# Minibinder substitutions against a Bacillales SprT-like domain

The starting design was an 81-residue minibinder that laid its β-sheet and neighboring loops against strands and loops of the target, a SprT-like domain-containing protein from Bacillales. All structures and effects on binding described here were computed, and none was tested experimentally.

Target sequence: MTNGNLTLDELYAAANEMCRKHWGVDYTGTIRLTNAKWKVRDAAFVATVDSDRLREIRMSRVVNAKLTRDEVLANLLHELVHWRLCTLGLPFDDGSPEFVRECLRVGAPFSGTRKAQIAAKLYGGVAK

Starting binder: MERKVVTGSFVRDGETATFRLTLMDEDPPIYAMEVKLASGTIIYGVVEEDEDEELVANSKDPDQPLSQAEAETIVAAVRAQ

Computed backbone of the complex, before any changes:
Amino acid sequence: MTNGNLTLDELYAAANEMCRKHWGVDYTGTIRLTNAKWKVRDAAFVATVDSDRLREIRMSRVVNAKLTRDEVLANLLHELVHWRLCTLGLPFDDGSPEFVRECLRVGAPFSGTRKAQIAAKLYGGVAK
Amino acid sequence: MERKVVTGSFVRDGETATFRLTLMDEDPPIYAMEVKLASGTIIYGVVEEDEDEELVANSKDPDQPLSQAEAETIVAAVRAQ
Repeated sequence: MTNGNLTLDELYAAANEMCRKHWGVDYTGTIRLTNAKWKVRDAAFVATVDSDRLREIRMSRVVNAKLTRDEVLANLLHELVHWRLCTLGLPFDDGSPEFVRECLRVGAPFSGTRKAQIAAKLYGGVAK
Repeated sequence: MERKVVTGSFVRDGETATFRLTLMDEDPPIYAMEVKLASGTIIYGVVEEDEDEELVANSKDPDQPLSQAEAETIVAAVRAQ
């Protein structure tokens, strides 16, 4: 068994623990483990724009098997920041100042995309 | 914030259904999918690559499936971008 290959139950338990620690709430979205062979993405958050009918963190068993447990948990926290901001009705994409600042506050990693790296440089150095 | 949106339509049972796909992530793309039927029912789901790197459209609700032809129409709209 690889270190990063947490079960769905373990991921939900970790998500709820993190949401309680950082925001005092339970995680009310869903988590899905897929078998996708993402080369760049470590995880994703998918949400409907005009409703709360879809609030879902997606991870890959294939990707997670190549990561440590701590790396998978860090990726989960990153996606939970998306979820938290989305549920609060705030801008939540990787390039938004709200996302960068919240990631800094809770200790979540930033995305490696060009847009997110530009945002981290712009907002991360001046965040309180 | 402006996310990429793909829209289109298909016919189900002689009536027009419309769909709206909102890009949630890239490389490879994942879209949040909303399909509005003529009845007013909205089917929610995702468009993403499966394990074979093929783009697929899937309903979240097992009671609200898309037919294969409907899913292919939605995928074709993404590819036309």

Binder M24 rested on target V46 and A47, while the binder stretch from D25 to I30 gathered around target R41. Binder R20, D25 and E48 formed salt bridges with target D50, R41 and R58, respectively.

Each mutant was made from, and compared with, the best design so far, called the parent sequence. Residues below belong to the binder unless labeled as the target's.

## R to L at position 3

R3, in the N-terminal loop, lay against target F92. Predicted binding after the change to L was better than that of the parent sequence. L3 only grazed target V49, but M1 gained contact with target F92, so removing the long charged side chain may have let methionine reach the ring. L3 was carried forward.

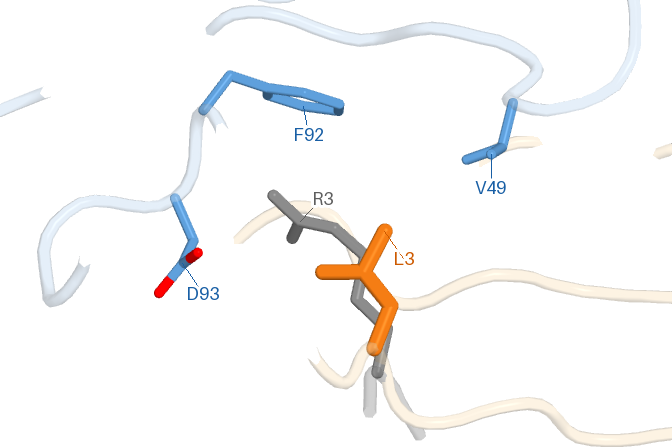
R to L at position 3 with target V49, F92 and D93; close-ups show old side chains gray, new ones orange and target residues blue. The close-ups each come from a single predicted structure, whose polar contacts are dashed; the text goes by what most predictions agree on, which may be fewer bonds.

## P to S at position 28

Loop residue P28 packed against target W38 and R41, and its backbone hydrogen-bonded to the arginine. Serine here produced looser modeled binding than the parent sequence. S28 still hydrogen-bonded to target R41, but left target W38, and E26 lost its backbone bond. The proline ring probably both covered the tryptophan and shaped the loop.

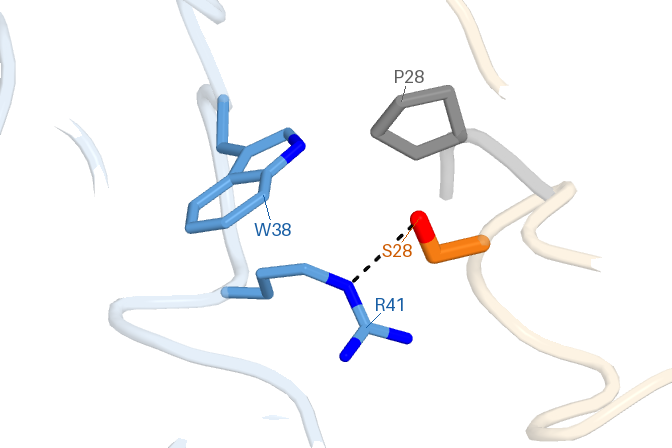
P to S at position 28, with target W38 and R41.

## D to E at position 27, Y to H at position 31

Loop residue D27 brushed target V40 and R41, and strand residue Y31 brushed target V46. The pair of substitutions was predicted to be favorable for binding. E27 reached target T113, perhaps through its extra length, while H31 made no lasting contact. Their contributions could not be separated, and both were kept.

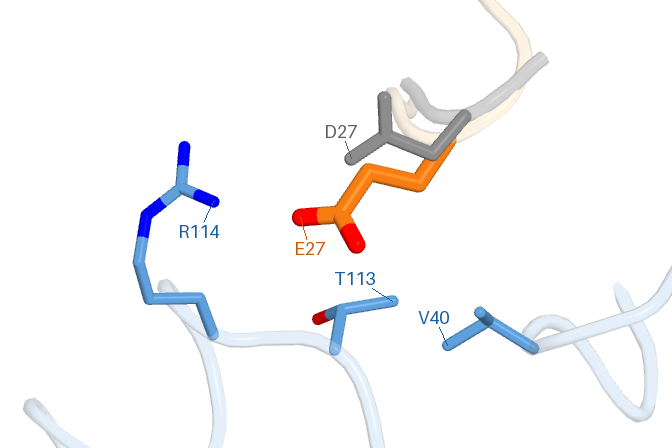
D to E at position 27, with target V40, T113 and R114.

## E to Y at position 53

E53, on the fifth strand, formed a salt bridge with target K39. The tyrosine mutant's predicted affinity sank below that of the parent sequence. Y53 leaned on target K37 instead, which apparently did not make up for losing a negative charge near these lysines.

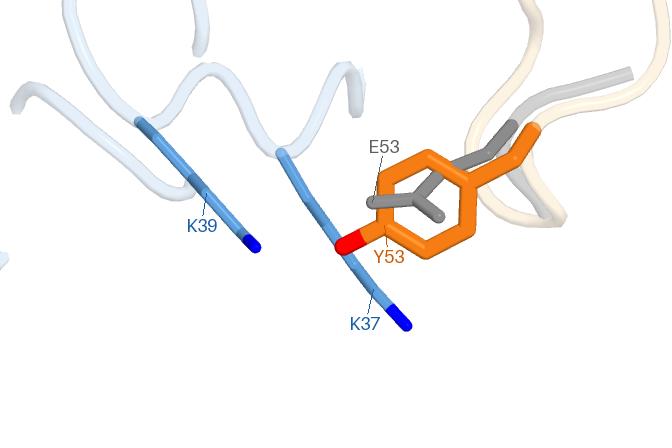
E to Y at position 53, with target K37 and K39.

## P to Y at position 29

Loop residue P29 had only a glancing contact with target R41. Introducing tyrosine sharply lowered the computed affinity. Y29 found no steady partner, and although P28 gained target A44, both E26 and P28 lost their backbone bonds to target R41. P29 probably served to hold its neighbors in place.

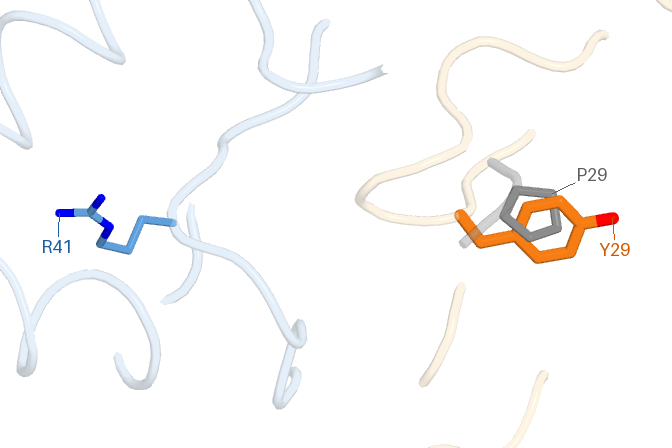
P to Y at position 29, with target R41.

## D to E at position 25, E to D at position 26

D25 ended the second strand with a salt bridge to target R41, and E26 bound that arginine through its backbone. Modeled binding after the swap was worse than that of the parent sequence. D26 kept the backbone bond, but E25 lost the salt bridge and lay near target E79 as well as D94. The longer side chain may have traded attraction for repulsion.

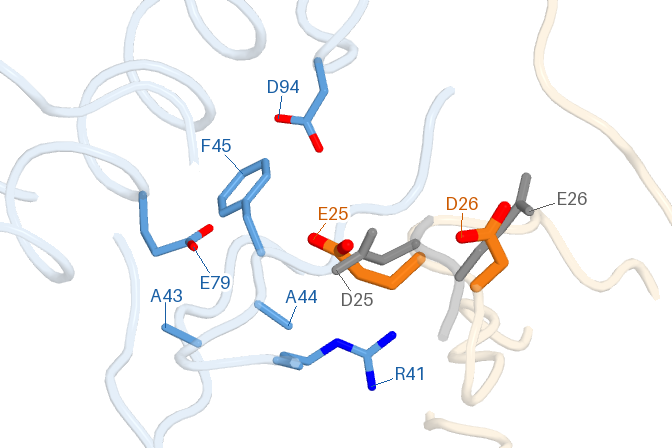
D to E at position 25 and E to D at position 26, with target R41, A44, E79 and D94.

## E to N at position 34, E to P at position 48

E34, on the third strand, rested on target T48, and E48, on the fourth, paired with target R58. Together the substitutions produced far looser predicted binding. The mutant could not be placed reliably on the target. Proline cannot form the salt bridge and often disrupts strands, but N34 may also have contributed.

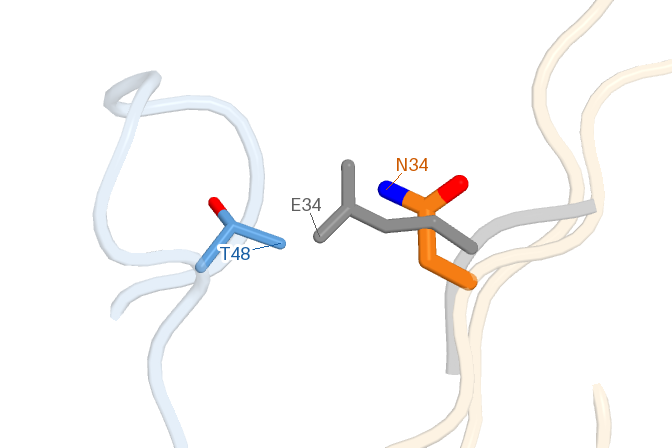
E to N at position 34, overlaid on the parent's pose, with target T48.

## M to L at position 1, L to V at position 3

M1 covered target P91, F92 and D93, while L3 skimmed target V49 and F92. This combination was strongly unfavorable for computed binding. L1 missed target P91, V3 grazed only target V49, and the E26 bond to target R41 disappeared. The shorter side chains may have covered this patch less well.

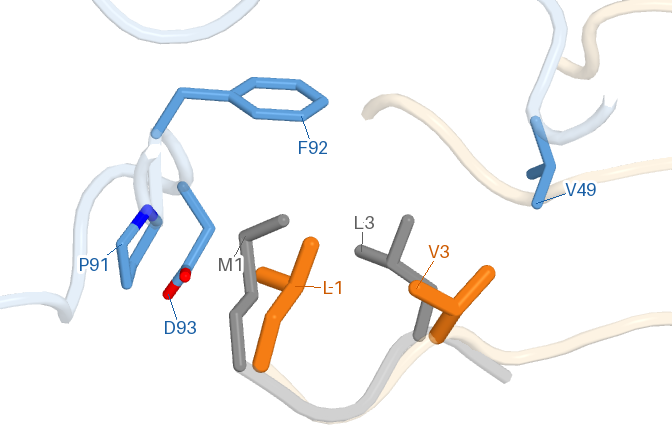
M to L at position 1 and L to V at position 3, with target V49, P91, F92 and D93.

## Y to P at position 44, K to S at position 60

Y44, on the fourth strand, lay against target T48 and R53. Loop residue K60 touched target L54 and formed a salt bridge with target E56. The mutant's predicted affinity rose above that of the parent sequence.

P44 retained target R53, whereas S60 gave up the salt bridge. Elsewhere, T22 gained target V49, and E34 hydrogen-bonded to the backbone of target D50. Smaller side chains plausibly let the sheet settle against this target loop. Both substitutions were carried forward.

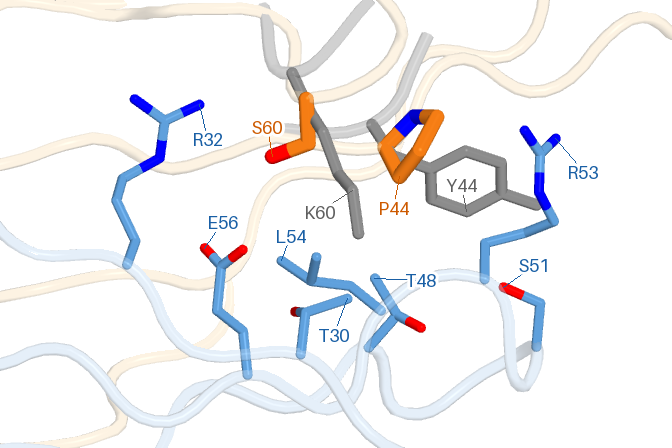
Y to P at position 44 and K to S at position 60, with target T48, R53, L54 and E56.

## E to D at position 26

E26 held target R41 through a backbone hydrogen bond. Introducing aspartate left the predicted affinity about level. D26 made the same bond, which presumably depended little on side-chain length, although P28 packed less against the arginine. The parent sequence kept E26.

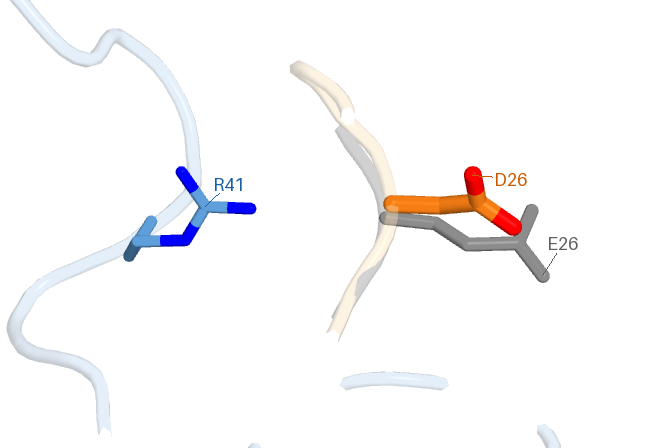
E to D at position 26, with target R41.

## E to M at position 34, S to W at position 60

E34 now hydrogen-bonded to the backbone of target D50 and S51 and to the serine's side chain, while S60 skimmed target L54 and E56. Computed binding after these substitutions was far worse than that of the parent sequence. No dependable binding arrangement emerged. Methionine could not replace the carboxylate's bonds, and tryptophan may have crowded the interface.

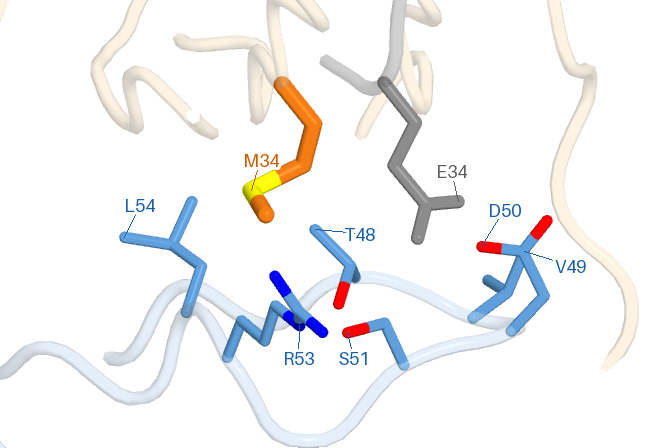
E to M at position 34, with target T48 through S51, R53 and L54.

## P to A at position 44, D to E at position 61

P44 rested on target R53, with which loop residue D61 formed a salt bridge. The substitutions produced modeled binding equivalent to that of the parent sequence. Both contacts survived, suggesting that another small residue and another acid could do the same jobs. Neither substitution was kept.

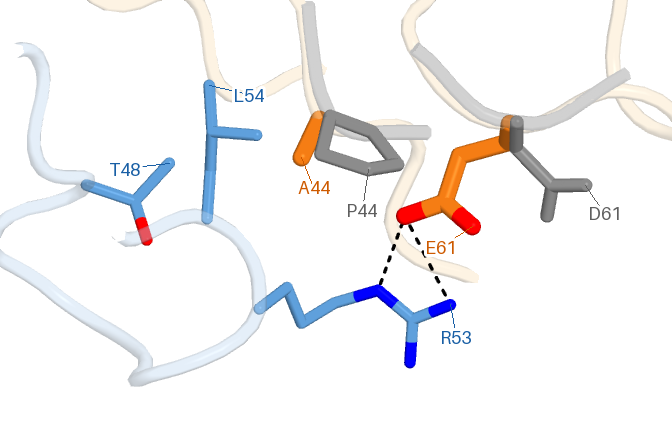
P to A at position 44 and D to E at position 61, with target T48, R53 and L54.

## E to D at positions 26 and 34

E26 bound target R41, and E34 bound target D50 and S51. Shortening both was predicted to be strongly unfavorable. D34 kept its hydrogen bonds, but D26 lost its own, and M24 came away from target V46 and A47. Since D26 alone had been neutral, D34 was the likelier cause, perhaps shifting the sheet to reach its partners.

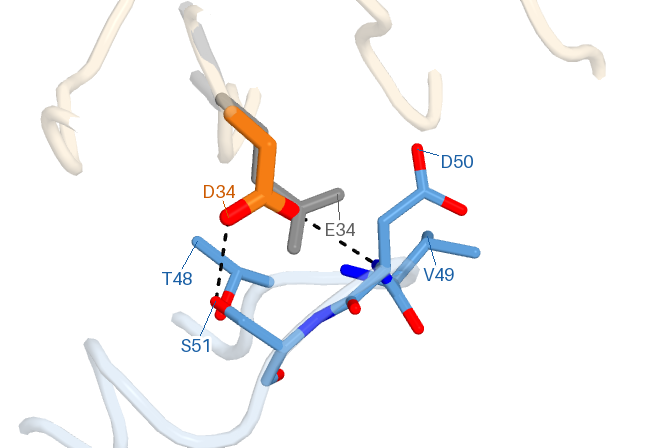
E to D at position 34, with target T48, V49, D50 and S51.

## A to G at position 32, E to D at position 34

Strand residue A32 lightly touched target V46, A47 and T48, beside E34 and its bonds to target D50 and S51. The mutant's computed affinity fell far below that of the parent sequence. D34 still bound that loop, but M1 lost target P91 and F92, and T22 lost target V49. The shorter acid may have displaced the binder, and glycine may have loosened the strand.

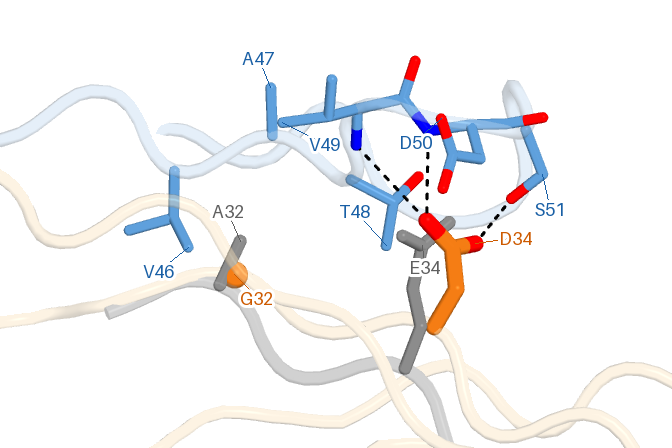
A to G at position 32 and E to D at position 34, with target V46 through S51.

## I to W at position 30, P to L at position 44

I30, on the third strand, packed against target R41 and V46, and P44 against target R53. Introducing the larger residues greatly lowered the predicted affinity. The model gave no trustworthy placement of the binder. Either side chain might have been too bulky for the interface.

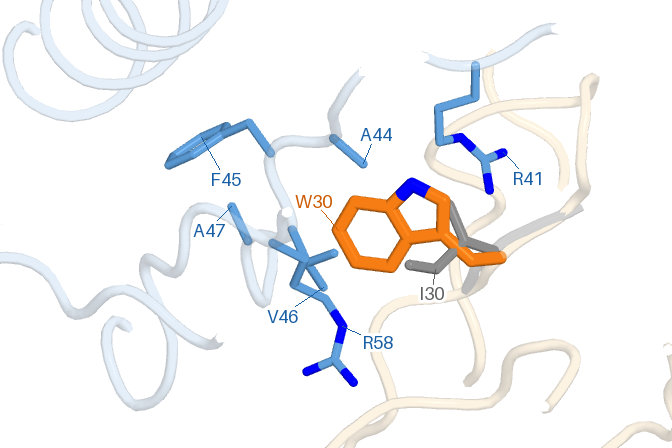
I to W at position 30, overlaid on the parent's pose, with target R41, A44 through A47 and R58.

## E to D at position 53, Q to G at position 64

E53 by now only brushed target K39, and loop residue Q64 had no regular target partner. Predicted binding after the substitutions was on par with that of the parent sequence. Neither new residue made a steady contact, consistent with peripheral positions, and D53 preserved the negative charge. Neither was carried forward.

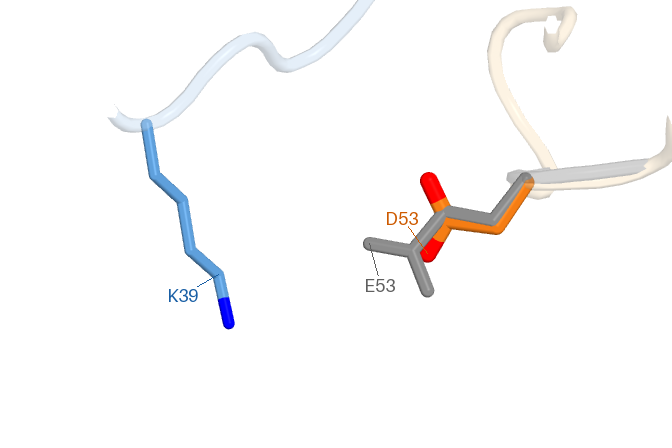
E to D at position 53, with target K39.

## E to D at position 27, I to E at position 42

E27 grazed target V40, R41 and T113, while the backbone of strand residue I42 hydrogen-bonded to target R53. The pair produced much looser computed binding than the parent sequence. D27 remained marginal. E42 gained a salt bridge to target R53 but lost the backbone bond, and E34 lost its bond to the target S51 side chain. The new charge pair may have pulled the strand out of position.

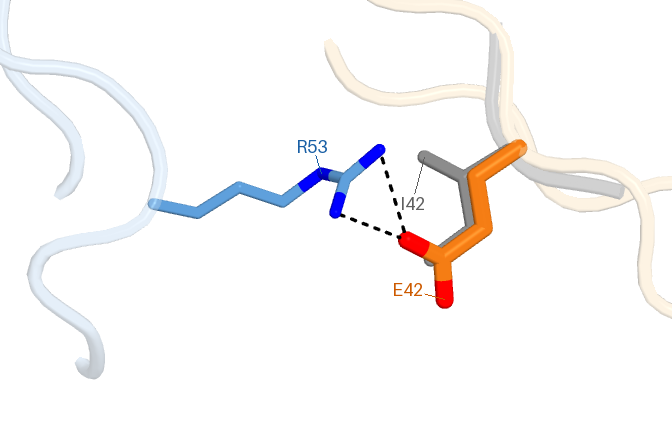
I to E at position 42, with the parent overlaid on the mutant's pose beside target R53.

## P to A at position 28, E to D at position 53

P28 lay against target W38 and R41, and E53 skimmed target K39. These substitutions were strongly unfavorable for modeled binding. A28 hardly reached target R41, P29 took over the packing, and M24 lost target V46. D53, now brushing target K37, had been tolerated alongside G64, so losing the proline was the likelier cause.

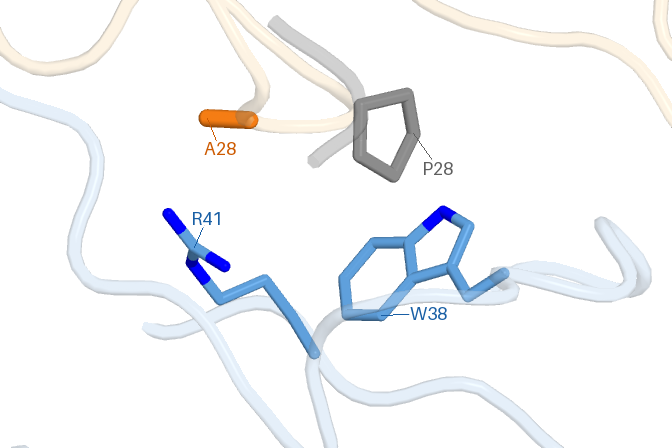
P to A at position 28, with target W38 and R41.

## H to E at position 31, E to D at position 34

H31 grazed target V46, and E34 held target D50 and S51. The mutant's predicted affinity dropped far below that of the parent sequence. E31 remained marginal, while M1 again lost target P91 and F92, and T22 lost target V49. D34 was never tested alone, but its repeated large losses suggested that glutamate's length mattered.

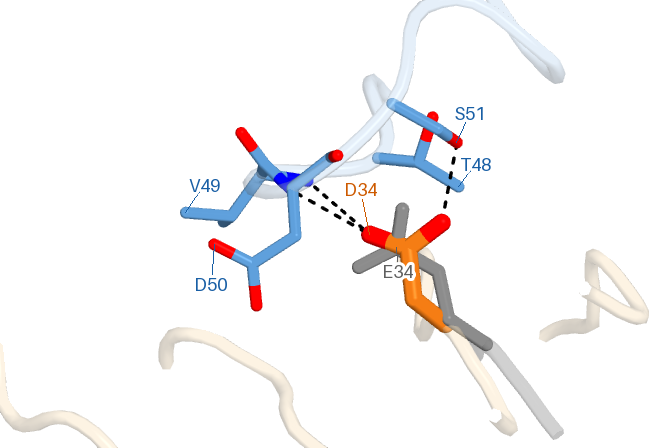
E to D at position 34, with target T48, V49, D50 and S51.

## Final design

The best design carried L3, E27, H31, P44 and S60. It had a confidently modeled interface and was predicted to bind far better than the start.

Final binder: MELKVVTGSFVRDGETATFRLTLMDEEPPIHAMEVKLASGTIIPGVVEEDEDEELVANSSDPDQPLSQAEAETIVAAVRAQ

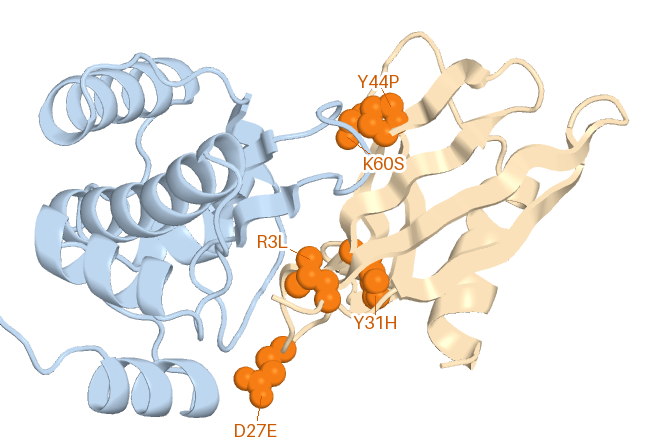
The final complex, with the target pale blue, the binder pale orange and side chains differing from the start as orange spheres.

## What the target wants from a binder

The predictions favored a firmly shaped loop around target R41 and W38, with a short acid at binder position 25, backbone hydrogen bonds from 26 and 28, and prolines at 28 and 29. They also favored glutamate at 34 for target D50 and S51, supported by a small residue at 44 and, in the same step, serine at 60.

In the best model, binder M1 covered target P91 and F92, helped by leucine at 3, while T22, M24 and I30 covered target V49, A47 and V46. Binder R20, E48 and D61 supplied opposite charges to target D50, R58 and R53, and the I42 backbone also held target R53.

The predictions argued against replacing the loop prolines or putting tyrosine at 53. On evidence from paired substitutions, they also disfavored shortening E34, lengthening D25, charging position 42, proline at 48, and added bulk at 30, 44 or 60. A new local contact seldom appeared to repay disturbing the rest of the interface.